An arginine on a target helix, with its positive charge held out toward the binder, is the most distinctive feature of this site. The target is the UPF0102 protein CFK38_14440 from Actinomycetes, and the sequence shown may be only one domain of it. The binder is a small designed protein of 83 residues.

Target sequence: MNSLAKSPRPAPRPAAGPVDAPDPAPLPGAAADPPTTGPVAAPPPRRVRDMTTGELGRAGEDLAAAHLGACGWQIVERNLRLRHGELDIVALAHTTLVFVEVKTRRSFVTGVPQAAVTPDKLRRLRRLAGEYLMERSTPHRDVRIDVVAVHARLDGTFAIEHLEAVS

Starting binder sequence: MKFEFVRFENDNDHLRLFLRFRDDDGEVFEFEAEEDDEEEIARKVRNLLMFFGGDEDAEEVVEEIVKAVENKKKKVTIELDDD

That arginine was Arg123. Two more, Arg126 and Arg127, followed it on the helical part of the site, along with Ala129, Gly130, Glu131, Leu133, Met134 and Glu135. Val143 and Ile145 came from strands, while Arg83, Arg136, Ser137 and His140 sat in loops.

The starting binder met this surface with two strands, the loop between them and a helix. Its Asp23 and Asp25 formed salt bridges with target Arg123, and its Glu27 and Phe29 lay against the same residue. Binder Phe31 covered a patch from Arg127 to Met134. On binder helix 1, Lys44, Leu48, Phe51 and Phe52 faced the target's helical surface and the strands beside it.

Everything reported here was computed, the structures and the outcomes alike: a model's judgement of each predicted interface, not a laboratory measurement, settled every comparison. Whether any of these designs really binds is unknown.

## Step 1: Phe18Ile

The first replacement was Phe18Ile, on binder strand 2. The phenylalanine had no steady contact with the target. The predicted outcome for binding was no change, so the starting design remained the best design so far.

Ile18 made no steady contact either. Elsewhere, binder Phe52 came to rest against target Gly130. One large hydrophobic residue had replaced another away from the interface, which probably explains the small effect.

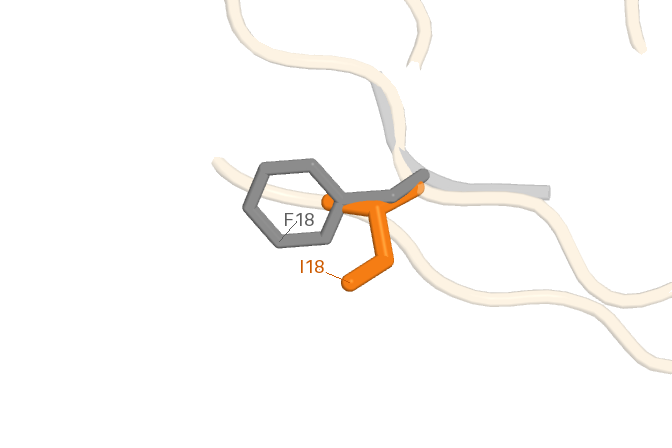
Close-up of Phe18Ile, with the old side chain in gray and the new one in orange; no target residue is close enough to be drawn in blue. These views use one predicted model apiece and draw its polar contacts as dashes; the text goes by what most predictions agree on, which may be fewer bonds.

## Step 2: Leu48Ala

Leu48 sat on binder helix 1, where it lay against target Gly130, Leu133 and Met134. The replacement Leu48Ala cut this side chain down to a single methyl group. Predicted binding went down, and the starting design was kept.

Ala48 only grazed Met134, although binder Phe52 picked up a contact with Gly130. The likely reason is size: alanine was too small to fill the space that leucine had occupied against these residues.

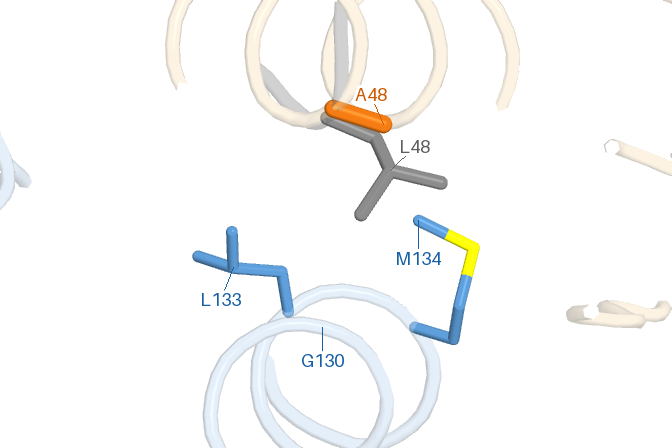
Close-up of Leu48Ala, with target residues Gly130, Leu133 and Met134.

## Step 3: Asp23Lys

On binder strand 2, Asp23 formed a salt bridge with target Arg123. The replacement Asp23Lys exchanged its negative charge for a positive one. Predicted affinity for the target, set against the best design so far, was much lower, and the replacement was not carried forward.

Lys23 ended up close to target Arg126, a residue of like charge. Binder Glu27 took up a salt bridge with Arg123, but this evidently did not make up the difference. Repulsion between positive charges, together with the loss of the original pairing, is the probable cause.

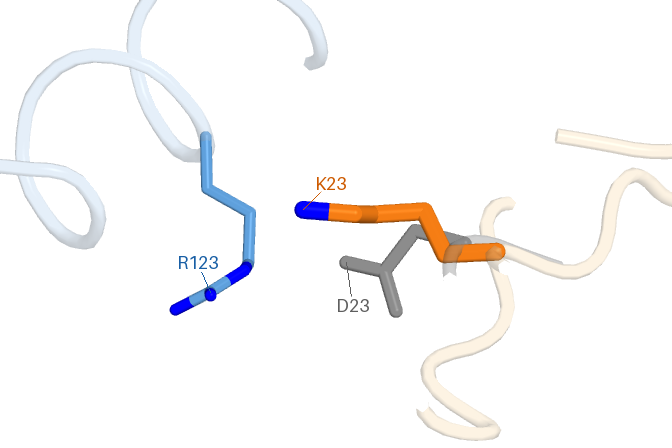
Close-up of Asp23Lys, with target residue Arg123.

## Step 4: Met50Arg

Met50, on binder helix 1, had no steady contact with the target. The replacement Met50Arg put a long, positively charged side chain in its place. In this variant, the bond with the target was predicted to be stronger than in the best design so far. Met50Arg was therefore carried forward, and later steps built on it.

The contacts do not explain the gain. Arg50 came only loosely near target Arg141, which is also positive, and binder Leu48 lost its contact with Leu133.

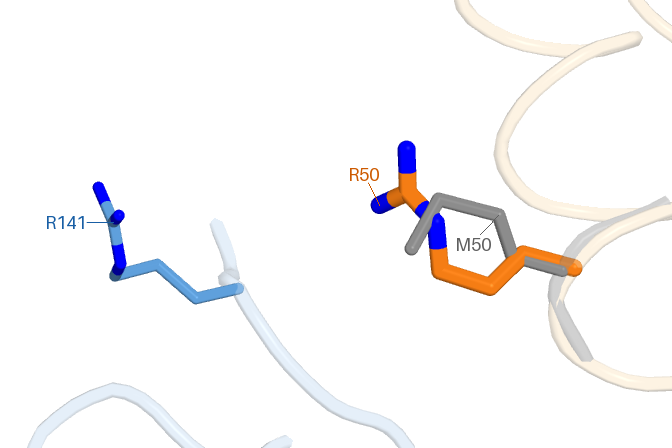
Close-up of Met50Arg, with target residue Arg141.

## Step 5: Phe51Trp

Phe51, on binder helix 1, reached a broad patch of the target: Arg126, Ala129, Leu133, Val143 and Ile145. The replacement Phe51Trp kept an aromatic side chain but made it larger. With it in place, the binder was predicted to bind the target about as well as before, and the best design so far stood.

Trp51 kept all of those contacts, added Arg144, and its side chain formed a hydrogen bond to the backbone of Arg126. Against that, three contacts disappeared: binder Phe31 with Arg127, Ala33 with Met134, and Asn47 with His140. The gains and losses may have roughly cancelled.

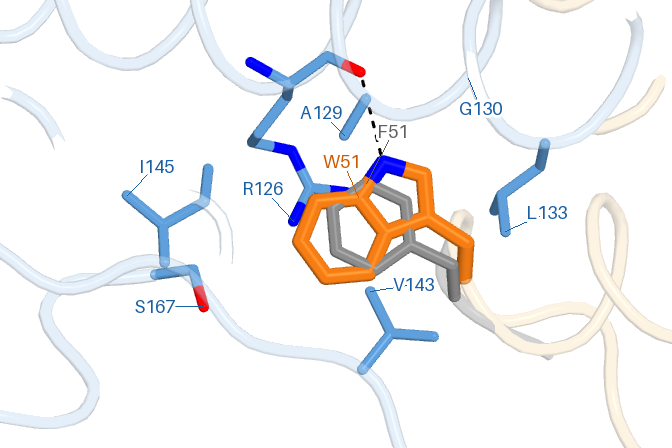
Close-up of Phe51Trp, with target residues Arg126, Ala129, Gly130, Leu133, Val143, Ile145 and Ser167.

## Step 6: Lys44Asn

Lys44, on binder helix 1, did two things at target Met134: its side chain formed a hydrogen bond to the backbone there, and it lay against the residue as well. The replacement Lys44Asn gave a shorter, uncharged side chain. The predicted outcome for binding was a large decline, and Lys44 was retained.

Asn44 still lay against Met134, but the hydrogen bond was gone. Its loss is the likeliest reason, since asparagine is polar but shorter than lysine.

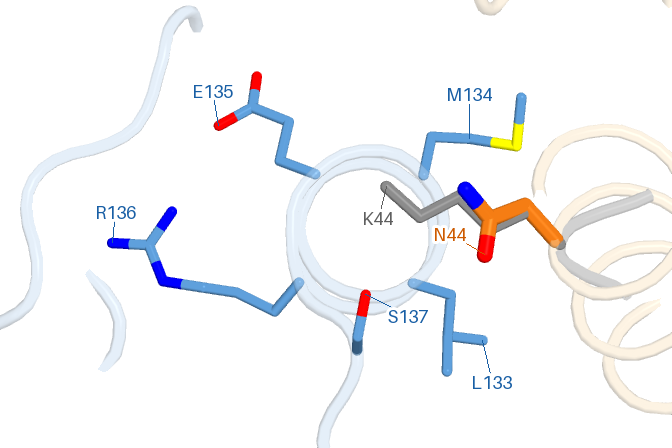
Close-up of Lys44Asn, with target residues Leu133, Met134, Glu135, Arg136 and Ser137.

## Step 7: Phe31Leu

On binder strand 3, Phe31 lay across target Arg127, Gly130, Glu131 and Met134. The replacement Phe31Leu kept the side chain hydrophobic but removed its aromatic ring. Predicted binding went down, and the best design so far was unchanged.

Leu31 held on to Gly130 and Glu131 but lost Arg127 and Met134. Around it, binder Leu48 regained Leu133, while binder Phe29 let go of Arg123. The smaller side chain probably covered too little of the patch.

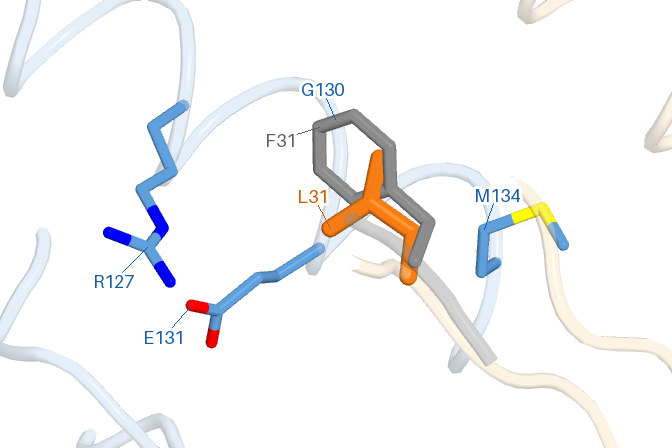
Close-up of Phe31Leu, with target residues Arg127, Gly130, Glu131 and Met134.

## Step 8: Leu48Ala, with Arg50 present

Leu48Ala was tried again, this time in the design carrying Arg50. Here Leu48 lay against target Gly130 and Met134. Predicted affinity was once more lower than that of the best design so far, and leucine stayed.

Ala48 again made only slight contact with Met134. Several neighbours shifted: binder Leu19 reached Met134, Phe29 reached Arg126 and Phe52 reached Gly130, while binder Glu32 lost a salt bridge with target Arg83. As in step 2, lost bulk at position 48 is the simplest explanation, and the new contacts did not offset it.

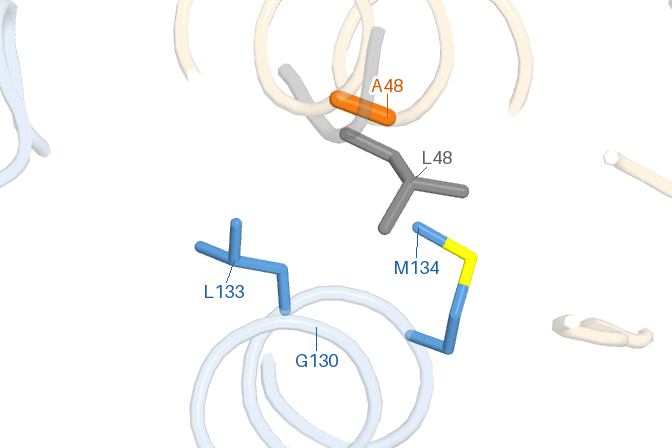
Close-up of Leu48Ala in the design carrying Arg50, with target residues Gly130, Leu133 and Met134.

## Step 9: Phe31Gln

Step 9 returned to Phe31 and its contacts with target Arg127, Gly130, Glu131 and Met134. The replacement Phe31Gln put a polar, uncharged side chain there. In this variant, the bond with the target was predicted to be weaker than in the best design so far, so phenylalanine was kept.

Gln31 did gain something: its side chain formed hydrogen bonds to the backbone of Arg127 and Glu131, and it still lay against Gly130 and Glu131. It no longer covered Met134, however. The hydrogen bonds probably could not replace the hydrophobic cover of the aromatic ring.

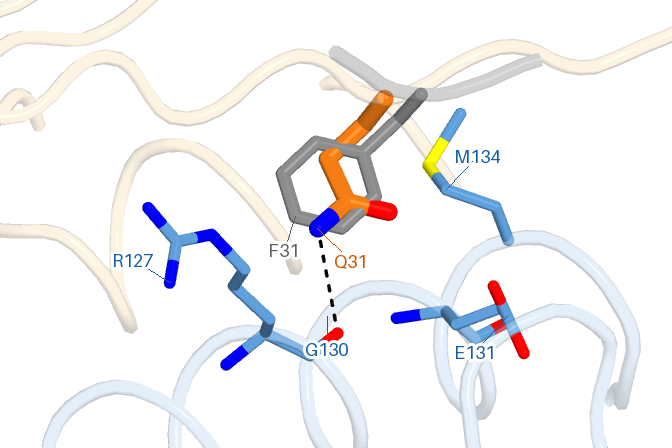
Close-up of Phe31Gln, with target residues Arg127, Gly130, Glu131 and Met134.

## Step 10: Phe31Arg

The same phenylalanine was then exchanged for a long, positively charged side chain, in the replacement Phe31Arg. With it in place, the binder was predicted to bind the target much worse, and Phe31 remained.

The model did not settle on a trustworthy placement for this variant, so there were no new contacts to interpret. One plausible reason is that a positive charge suited this spot poorly, with Arg127 among the residues Phe31 had covered.

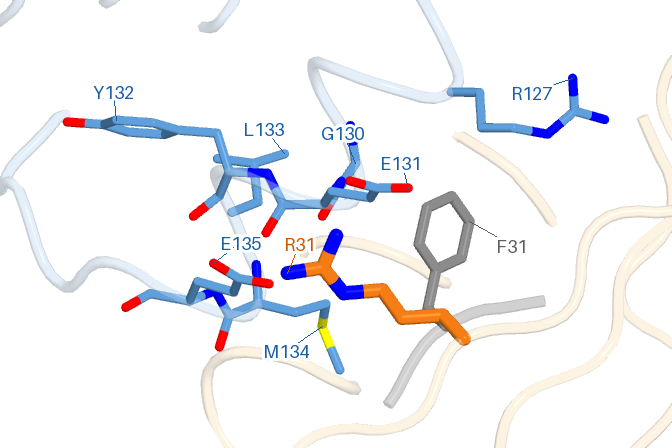
Close-up of Phe31Arg, laid onto the earlier design's pose, with target residues Arg127, Gly130, Glu131, Tyr132, Leu133, Met134 and Glu135.

## Step 11: Phe52Leu

Phe52, on binder helix 1, lay against target Arg126. The replacement Phe52Leu exchanged the ring for a smaller hydrophobic side chain. The predicted outcome for binding was no change, and the best design so far was kept.

Leu52 made only a faint contact with Arg126. Since so little followed from weakening it, the original contact probably contributed only modestly.

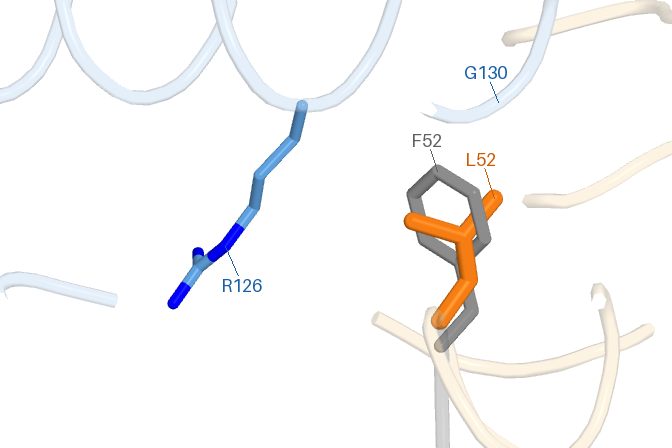
Close-up of Phe52Leu, with target residues Arg126 and Gly130.

## Step 12: Glu27Asp

Glu27, on binder strand 3, lay against target Arg123 without forming a salt bridge. The replacement Glu27Asp kept the negative charge on a side chain one carbon shorter. Predicted binding went up, and the design with both Arg50 and Asp27 became the best design so far.

Asp27 stayed against Arg123 and now formed a salt bridge with it. The neighbouring acids rearranged: binder Asp23 paired with Arg126, and binder Asp25 lost its salt bridge with Arg123. The new pairing at position 27 may account for the gain, although the shifts around it could have contributed.

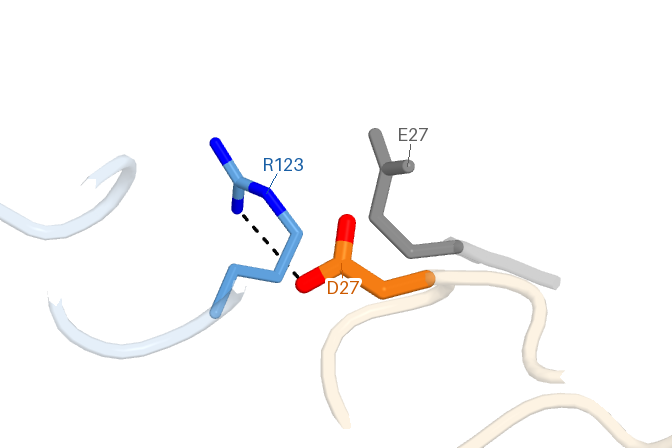
Close-up of Glu27Asp, with the old binder laid onto the new pose and target residue Arg123.

## Step 13: Asp23Glu

In the design now being built on, Asp23 formed a salt bridge with target Arg126. The replacement Asp23Glu lengthened the side chain and kept its charge. Predicted affinity was similar to that of the best design so far, and Asp23 was retained.

Glu23 formed the same salt bridge with Arg126. Keeping the negative charge probably mattered more here than the exact length of the side chain, which also fits the large decline with lysine in step 3.

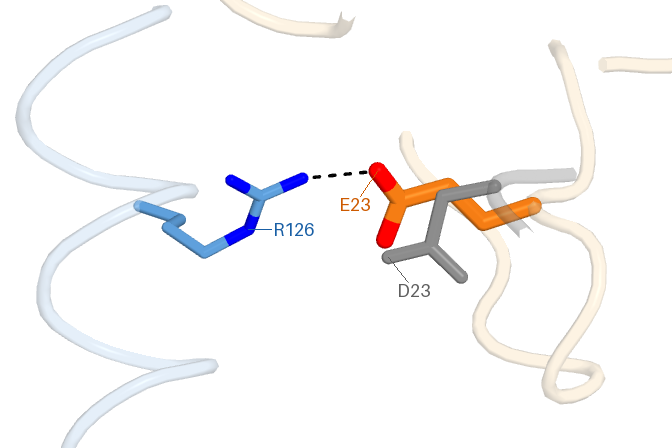
Close-up of Asp23Glu, with target residue Arg126.

## Step 14: Glu56His

Glu56 sat on binder helix 2 and had no steady contact with the target. The replacement Glu56His removed its negative charge and introduced a ring. In this variant, the bond with the target was predicted to be much weaker than in the best design so far, and Glu56 was kept.

His56 made no steady contact either. At a distance, binder Asp23 lost its salt bridge with Arg126, while Leu19 gained Met134 and Phe52 gained Gly130. The lost salt bridge may have played a part, but the contacts do not show why a change at position 56 should have had so large an effect.

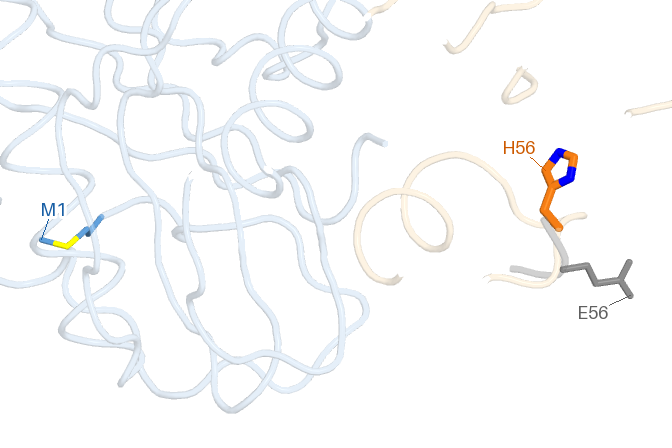
Close-up of Glu56His, with target residue Met1.

## Step 15: Asn47Phe

Asn47, on binder helix 1, lay against target His140. The replacement Asn47Phe put a large aromatic ring in place of a small polar side chain. With it in place, the binder was predicted to bind the target much worse, and asparagine stayed.

Phe47 actually touched more, lying against both His140 and Arg141. The losses came elsewhere: the Asp23 salt bridge with Arg126, the hydrogen bond from the backbone of binder Val28 to Arg127, and the contact of binder Phe51 with Leu133. Binder Asp25 regained Arg123. The bulky ring probably disturbed the fit of the rest of the interface.

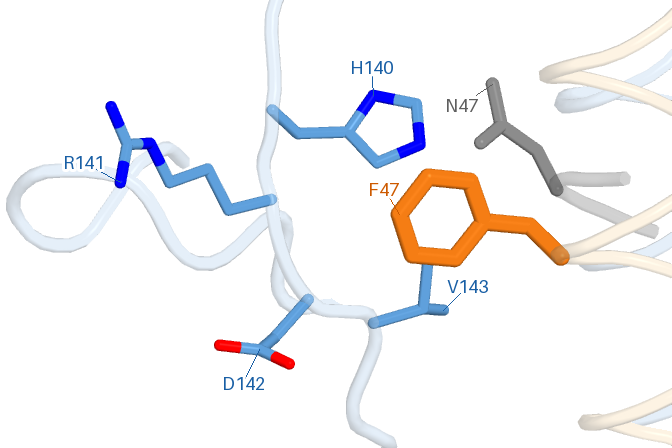
Close-up of Asn47Phe, with target residues His140, Arg141, Asp142 and Val143.

## Step 16: Glu60Lys

Glu60, on binder helix 2, had no steady contact with the target. The replacement Glu60Lys reversed its charge. The predicted outcome for binding was no change, and the replacement was not carried forward.

Lys60 made no steady contact either, which fits a position that played little part in the interface.

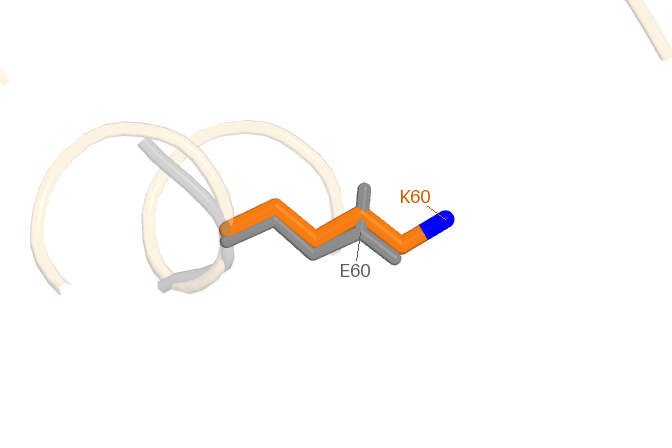
Close-up of Glu60Lys; no target residue is close enough to be drawn.

## The final design and what this target wants

The overall best was the design from step 12, which differed from the start by Met50Arg and Glu27Asp. It was predicted to bind better than the starting design, and its modelled interface was confident.

Final binder sequence: MKFEFVRFENDNDHLRLFLRFRDDDGDVFEFEAEEDDEEEIARKVRNLLRFFGGDEDAEEVVEEIVKAVENKKKKVTIELDDD

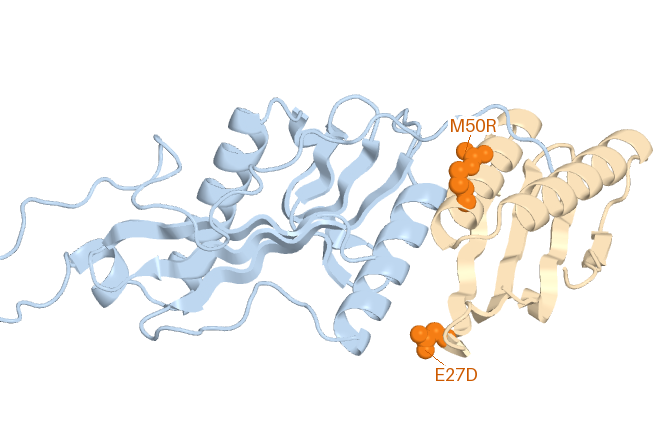
The whole final complex, with the target in pale blue, the binder in pale orange and the side chains that differ from the start shown as orange spheres.

The predictions favored negative charge opposite the target's arginines. At binder position 23, aspartate and glutamate served about equally well, while lysine was much worse. At position 27, aspartate was preferred to glutamate, perhaps because it paired with Arg123.

Beside the charges, the target's helical surface favored hydrophobic bulk. Position 31 called for phenylalanine: leucine and glutamine were worse, and arginine much worse. Position 48 called for leuc785ine over alanine, in both designs where the two were compared. Position 51 accepted either phenylalanine or tryptophan, though nothing smaller was tried. Position 52 was more forgiving, with leucine matching phenylalanine.

At the edge of the site, lysine at position 44 was strongly favored over asparagine, probably for its hydrogen bond to the backbone of Met134. Position 47 favored asparagine over a bulky phenylalanine, even though the ring made more local contact.

Some lessons lacked a clear explanation. Arginine was preferred to methionine at position 50, and glutamate to histidine at position 56, yet neither result followed from the contacts. Positions 18 and 60 tolerated the single replacement tried at each. Binder Val28, Phe29, Glu32, Ala33 and Arg43 also touched the target in the final model, but they were never varied, so their importance remained open.

Taken together, the predictions favored keeping acids facing Arg123 and Arg126, an aromatic ring at position 31, leucine at 48 and lysine at 44. They advised against positive charge at positions 23 and 31, against trimming position 48, and against judging a replacement by its local contacts alone.